Q: The target is an XS domain-containing protein from Pentapetalae: MWPPMVVIMNTQLEQDENEKWLGMGNQELLDNFKDYEKDVKARHSYGPKGHRGMSVLIFESSVVGYMEAERLNKHFENEGTDRDAWDQSLRRILYYPGGQRQLYGYMATKRDLDFFNQHCQGKSKLKFELVSYHERVVNELKQMNENNQQLIWYKNKIAKEQMHSKALEESFTLVSQRLRKE

The starting nanobody, numbered sequentially along its chain, is: QVQLVESGGGSVQAGGSLRLSCAASGRTDIIYAMAWFRQAPGKERENVAVIYWSDGKAYYAESVKGRFTISRDNAKNTVYLQMNSLKPEDTAVYYCAATRVDTDDYFDEGIYNYWGQGTQVTVSS

All structures and binding outcomes here are computational predictions, and none has been measured.

The first trial is G110F/I111F, in the binder's CDR3 loop. G110 grazes target Y46, and I111 rests against it. Is the variant predicted to bind more strongly than the starting design, our initial template?

A: No, far more weakly, and it has no reliable pose. Two added rings may crowd the space around Y46, though neither can be blamed alone.

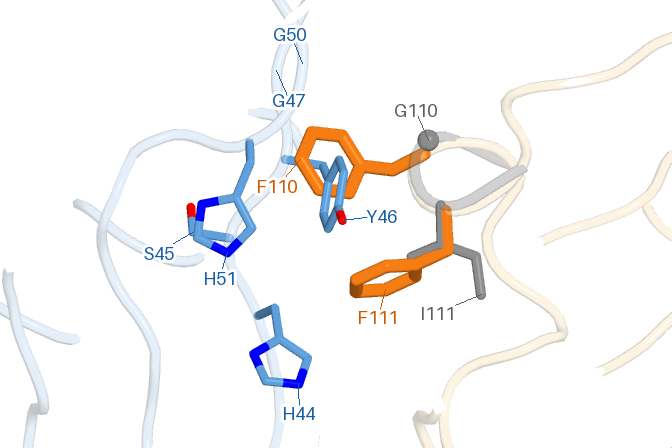
G110F/I111F is laid onto the earlier pose near target H44, Y46 and G47, with old side chains gray, new ones orange and target residues blue. Throughout, dashed lines are the polar contacts of just the one model drawn; some don't hold up in repeat predictions, and the text doesn't count them.

Q: Next comes F107W/D108N. Binder F107 lies against target K123, while D108 touches target S124 and hydrogen-bonds to it through its own backbone. Does predicted affinity fall?

A: Yes, it falls, and the binder's placement becomes uncertain. Either the larger ring or the lost charge could be responsible.

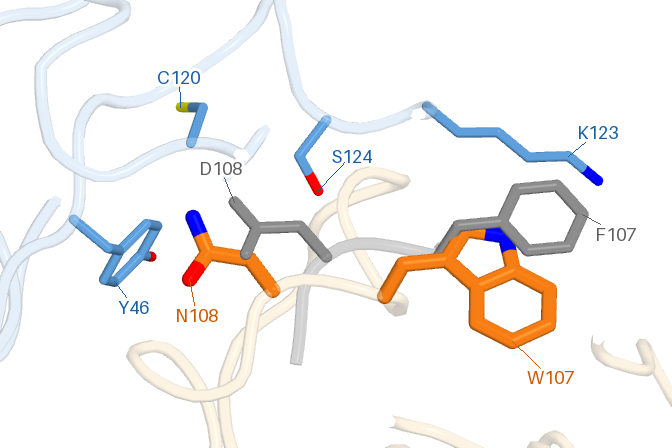
F107W/D108N is shown with target C120, K123 and S124.

Q: I111A shortens the binder side chain resting on target Y46. Would you keep it or drop it?

A: Keep it; predicted binding improves, so it becomes the template. Alanine still touches Y46, but the pose shifts. Binder D105 gains a hydrogen bond to the target H44 backbone, and framework R45 gains one to target Q121, while binder V101 and D102 give up some contacts. The smaller side chain probably lets the loop settle more comfortably.

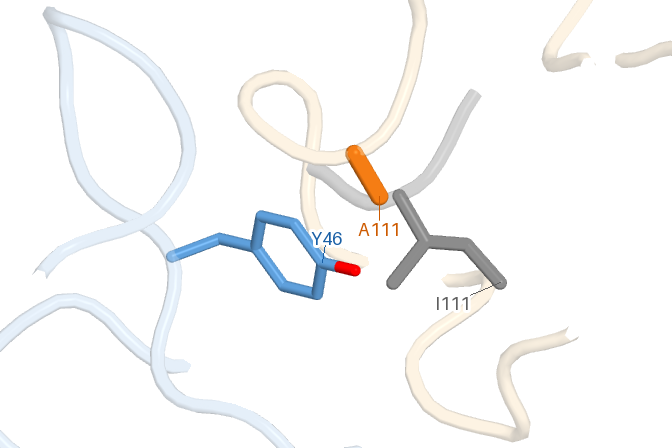
I111A is shown beside target Y46.

Q: D104R reverses the charge of a CDR3 residue that hydrogen-bonds to target N26. Is it a stronger binder in the prediction?

A: No, much weaker. Arginine touches N26 without the hydrogen bond, and binder R45 loses its bond to target Q121. A positive charge is probably also unwelcome so near target R43.

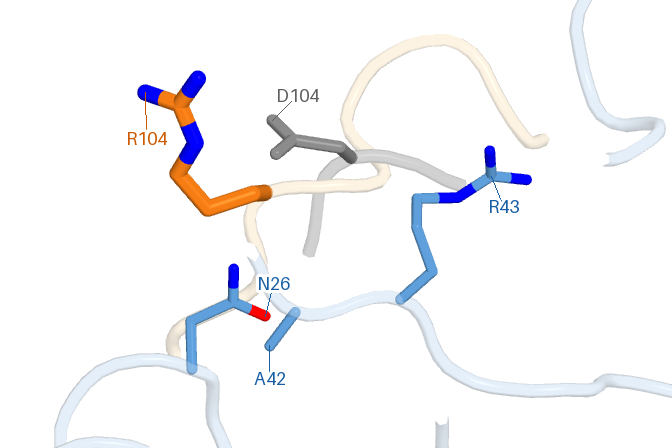
D104R is shown with target N26, A42 and R43.

Q: In D105W/A111Y, binder D105 starts out touching target R43, H44 and Y46, with a salt bridge to R43 and a hydrogen bond to the H44 backbone. A111 meets Y46. Is the variant expected to retain less affinity?

A: Yes, far less, and no dependable pose emerges. Tryptophan cannot reproduce the salt bridge, and tyrosine adds bulk where trimming helped. Either could explain the loss.

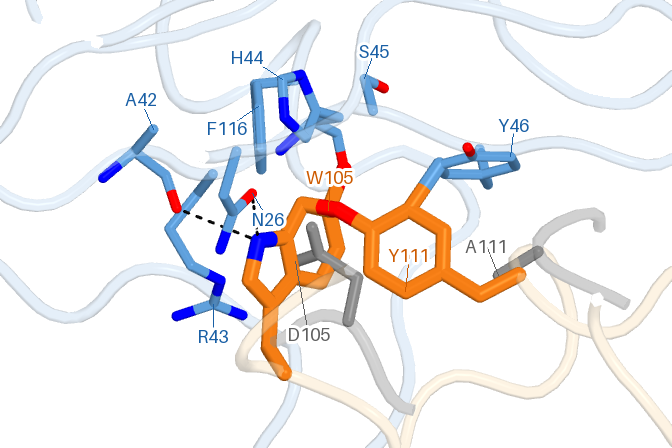
D105W/A111Y is shown with target R43, H44 and Y46.

Q: What about V101T/G110Y? Binder V101 only skims target G23, M24, G25 and Y46, and G110 skims K20, Y46, G47, G50 and H51. Keep or drop?

A: Keep it; computed binding improves, and both swaps enter the template. T101 stays peripheral, while Y110 lies against target Y46, G47, P48 and H119. An aromatic ring suits such ring-rich surroundings and is the likelier contributor, though it is not isolated. The earlier G110F/I111F loss therefore implies no general bar on rings at 110.

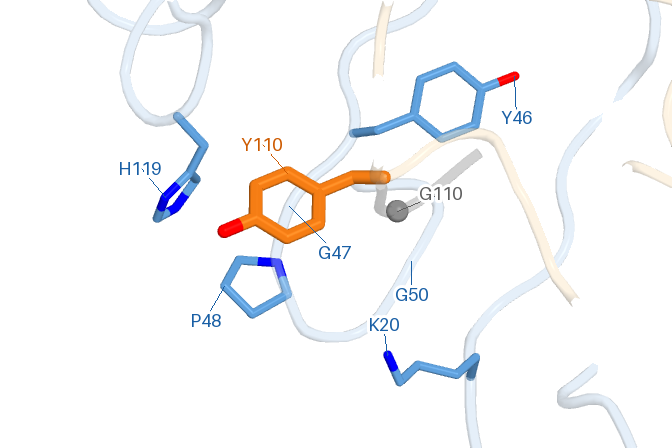
G110Y is shown with target Y46, G47, P48 and H119.

Q: D102N removes a CDR3 charge. D102 touches target N26, pairs with it backbone to backbone, and hydrogen-bonds to the target Q27 backbone. Is the modelled binding stronger?

A: No, weaker. The backbone pairing survives, but the Q27 bond goes, as does one from binder T103 to target Y46. N26 and Q27 begin a helix, where exposed backbone NH groups favor a negative partner, so aspartate probably caps it better than asparagine.

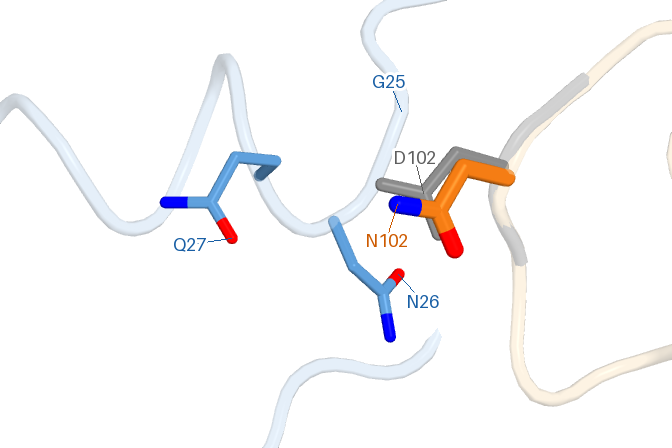
D102N is shown with target G25, N26 and Q27.

Q: T101V/Y110N restores valine at the binder's lightly touching position 101 and replaces the ring lying on target Y46, G47, P48 and H119. Does it hold less predicted affinity?

A: Yes, less. V101 remains marginal. N110 touches Y46 and G47 and gains a backbone hydrogen bond to target K20, but no longer covers P48 or H119. That supports a role for the ring's reach, although both positions change again.

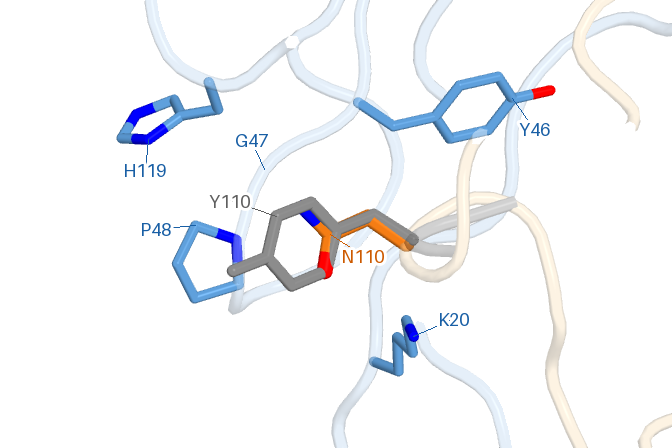
Y110N is shown with target K20, Y46, G47, P48 and H119.

Q: Now D104H/F107Q. Binder D104 hydrogen-bonds to target N26, and F107 sits against target R43, K123 and S124. Would you keep this pair?

A: Drop it; predicted binding suffers. Histidine preserves the N26 bond, but glutamine holds only K123, and binder T103 loses its bond to target Y46. The missing negative charge near R43 or the reduced contact at 107 could account for it.

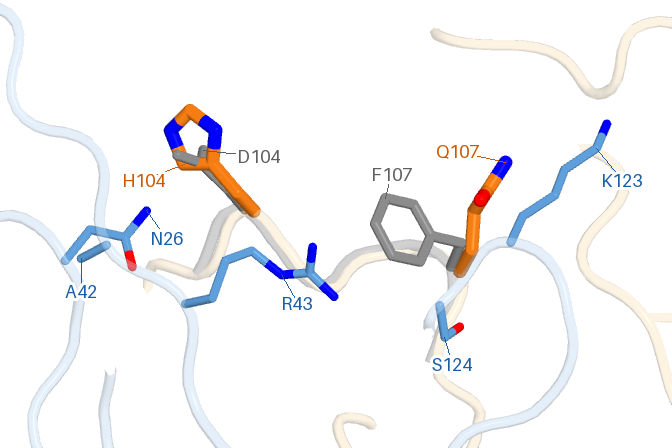
D104H/F107Q is shown with target N26, R43, K123 and S124.

Q: In T99M/D105Q, binder T99 has no lasting target contact. D105 touches target R43 and Y46, forms a salt bridge with R43 and hydrogen-bonds to the H44 backbone. Is the variant predicted to be stronger?

A: Yes, stronger, and it becomes the template. Q105 keeps the H44 bond and lies along R43, H44 and Y46, while binder D104 takes over the salt bridge. Glutamine seems to add reach while staying polar. M99 makes no lasting contact either, but an indirect contribution cannot be excluded.

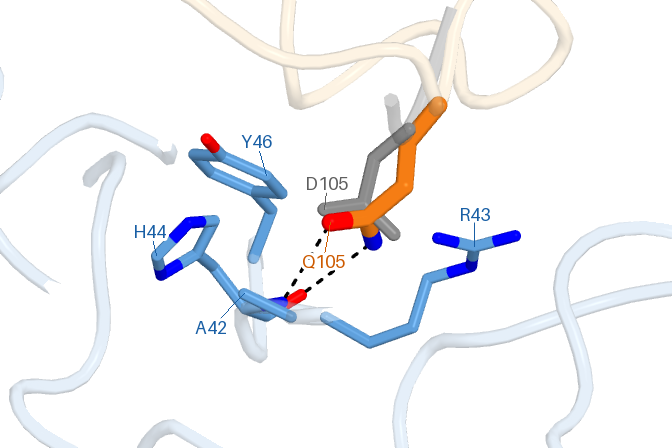
D105Q is shown with target A42, R43, H44 and Y46.

Q: F107S/N113S puts two serines in CDR3. F107 leans on target K123 and S124, and N113 brushes target D16 and L22. Is any affinity lost in the prediction?

A: No, it stays about the same, so the template stands. S107 only grazes S124, and S113 stays at the fringe, near target D16, N18 and L22. Neither original side chain appears essential.

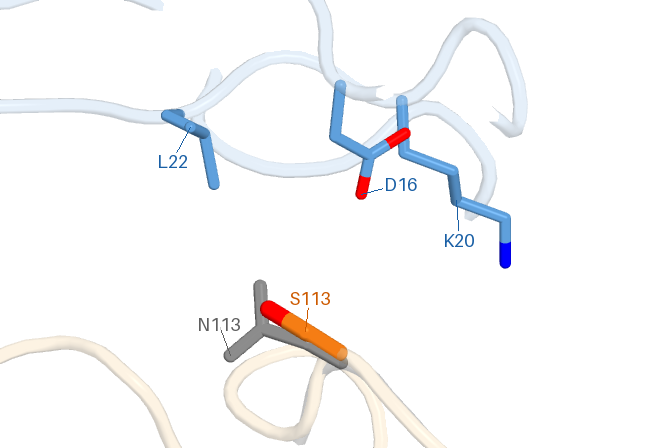
N113S is shown with target D16, K20 and L22.

Q: Y52R changes a CDR2 residue with no consistent target contact. Keep or drop?

A: Either way; predicted binding hardly shifts, and the template retains tyrosine. Arginine also stays clear of the target. Some contacts rearrange elsewhere, including a new hydrogen bond from binder E44 to target Q121, without net benefit.

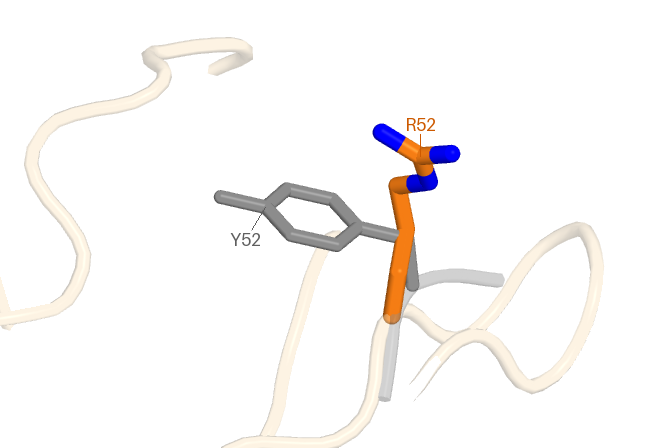
Y52R is shown with no target residue close enough to draw.

Q: Then T101M/Y114N. Binder T101 skims target G23, M24, G25 and Y46, while Y114 touches and hydrogen-bonds to target E17. Is this a stronger predicted binder?

A: No, roughly equivalent, and it is not carried forward. M101 reaches target L22, G23, Y46 and H51, and N114 keeps the E17 bond. Binder R100 gains a salt bridge to E17 but leaves L22, and Q105 loosens against target H44. The gains and losses may cancel.

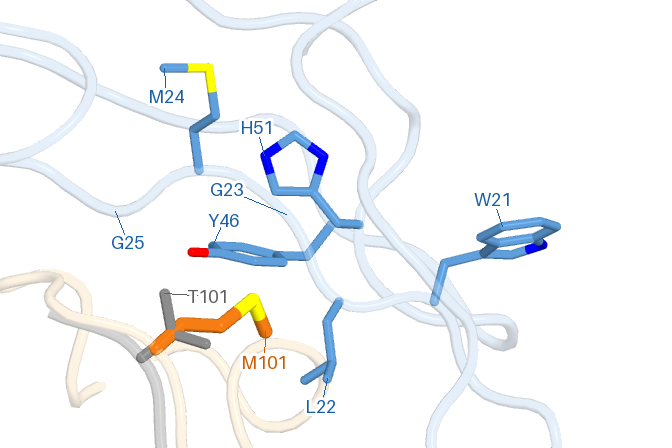
T101M is shown with target L22, G23, Y46 and H51.

Q: Y112Q/Y114R replaces two binder tyrosines. Y112 hydrogen-bonds through its backbone to target K20, and Y114 rests on and bonds to target E17. Does computed affinity drop?

A: Yes, sharply, and the pose is no longer trustworthy. Since 114 accepted asparagine, the ring at 112 may be the greater loss, perhaps as a support for the loop. Arginine at 114 could also be disruptive.

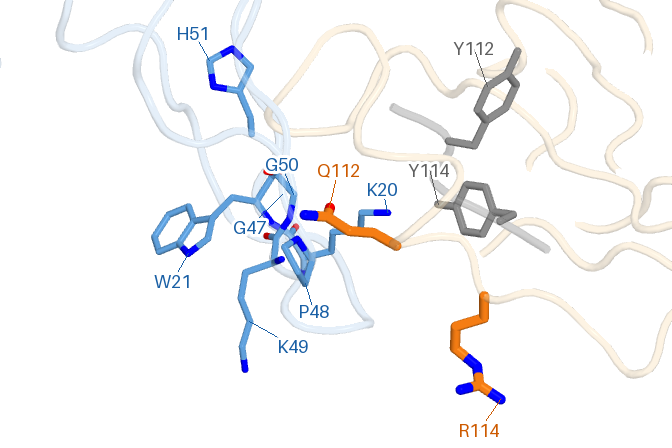
Y112Q/Y114R is laid onto the earlier pose near target K20, W21, P48 and K49.

Q: F107L/Y112G alters the binder's contact with target K123 and S124, along with the residue whose backbone bonds to target K20. Would you keep it?

A: Drop it; predicted binding suffers badly, with no convincing placement. Glycine could in principle make the same backbone bond, but it removes the ring and adds flexibility. Suspicion again falls on 112, although leucine at 107 is not cleared.

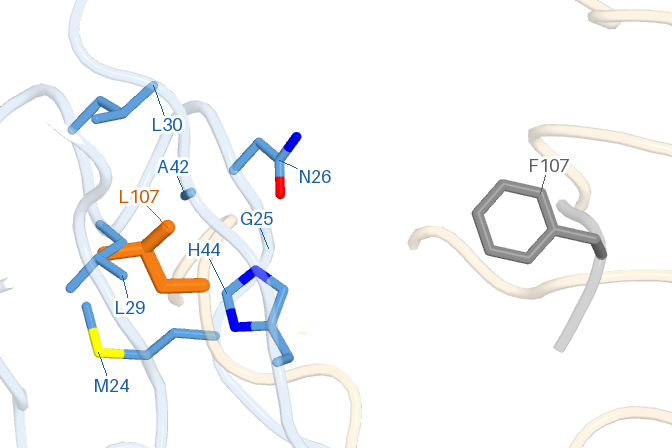
F107L is laid onto the earlier pose near target M24, N26, L29 and H44.

Q: What about F107S alone, removing the binder ring from target K123 and S124? Is it modelled as stronger?

A: No, equivalent, and the template keeps phenylalanine. S107 makes a backbone hydrogen bond to S124, while binder D108 loses touch with that residue. The ring is dispensable here, which suggests the partner swaps mattered in the earlier losses involving 107, without proving that every replacement fits.

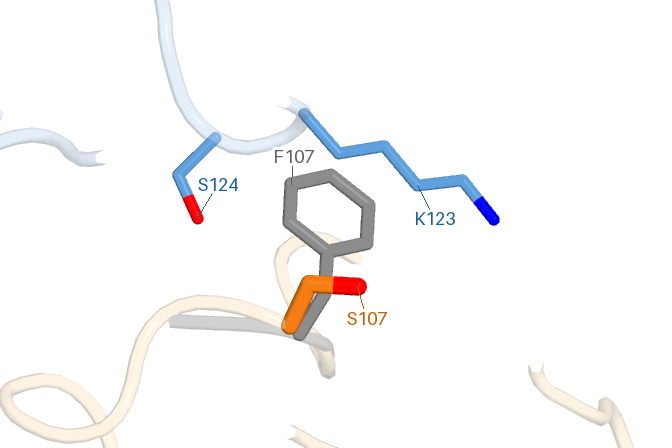
F107S is shown with target K123 and S124.

Q: In Q105Y/D108Y, binder Q105 starts along target R43, H44 and Y46, bonded to the H44 backbone, and D108 touches target S124. Is the variant expected to retain less affinity?

A: Yes, far less, and its position cannot be predicted reliably. A ring at 105 may be too bulky, echoing the tryptophan trial. However, the other variant that replaced D108 also lost ground, so the cause remains open.

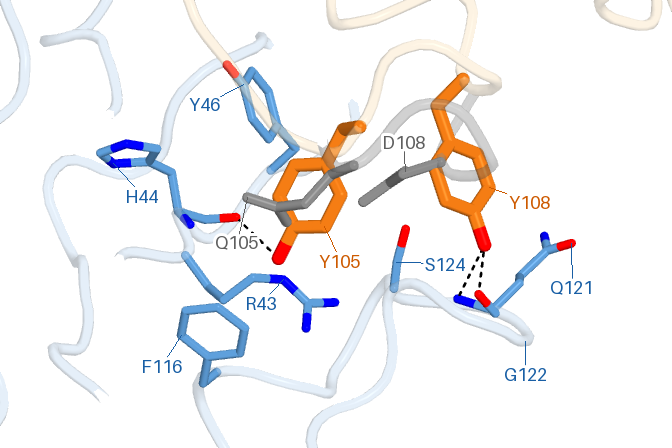
Q105Y/D108Y is shown with target R43, H44, Y46 and S124.

Q: T103S/Q105L changes binder T103, which brushes target N26, H44 and Y46, and Q105, which lines R43, H44 and Y46 and bonds to the H44 backbone. Keep or drop?

A: Drop it; computed binding is much poorer. S103 makes the same light contacts. L105 still touches H44 and Y46 but loses R43 and cannot make the side-chain hydrogen bond, and the salt bridge from binder D104 to R43 disappears. Lost polarity at 105 is the likelier cause, though serine may contribute.

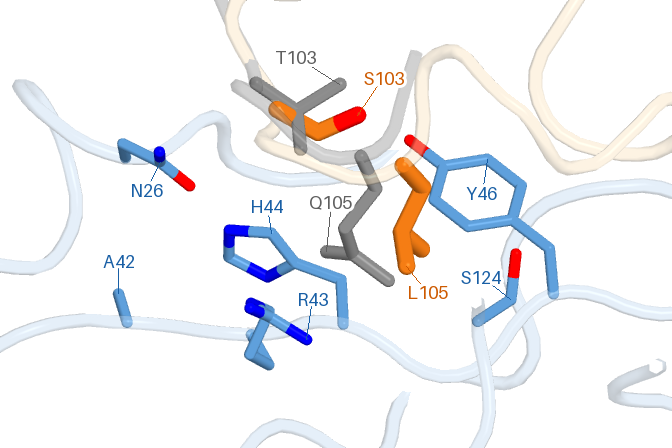
T103S/Q105L is shown with target N26, R43, H44 and Y46.

Q: Which design is best overall?

A: The template carrying T99M/V101T/D105Q/G110Y/I111A, which is predicted to bind far better than the start and has a confidently modelled interface: QVQLVESGGGSVQAGGSLRLSCAASGRTDIIYAMAWFRQAPGKERENVAVIYWSDGKAYYAESVKGRFTISRDNAKNTVYLQMNSLKPEDTAVYYCAAMRTDTDQYFDEYAYNYWGQGTQVTVSS

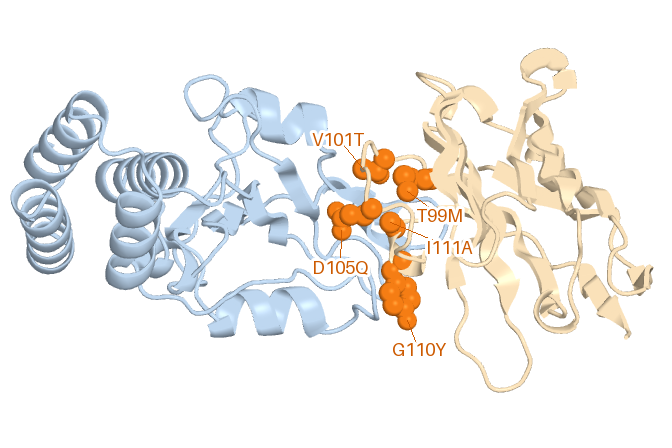
The final complex is shown with the target pale blue, the binder pale orange and the side chains that differ from the start as orange spheres.

Q: What does this target want from a binder?

A: The predictions favor an interface carried by CDR3, with a polar stretch beside an aromatic contact. Aspartate suits binder 102, against the helix start at target N26 and Q27, and binder 104, between target N26 and R43. At binder 105 they favor a polar side chain that can bond to the target H44 backbone, with glutamine in the best design. Tyrosine at binder 110 covers target Y46, G47, P48 and H119, and a small alanine suits neighboring 111.

Binder Y112 and D108 seem worth preserving, though they were only ever changed alongside other swaps. Binder 114 bonds to target E17 as either tyrosine or asparagine, and positions 52, 101, 107 and 113 allow some variation. The predictions argue against neutralizing 102 or making 104 positive and, on the weaker evidence of paired swaps, against leucine or large rings at 105 and aromatic bulk at 111.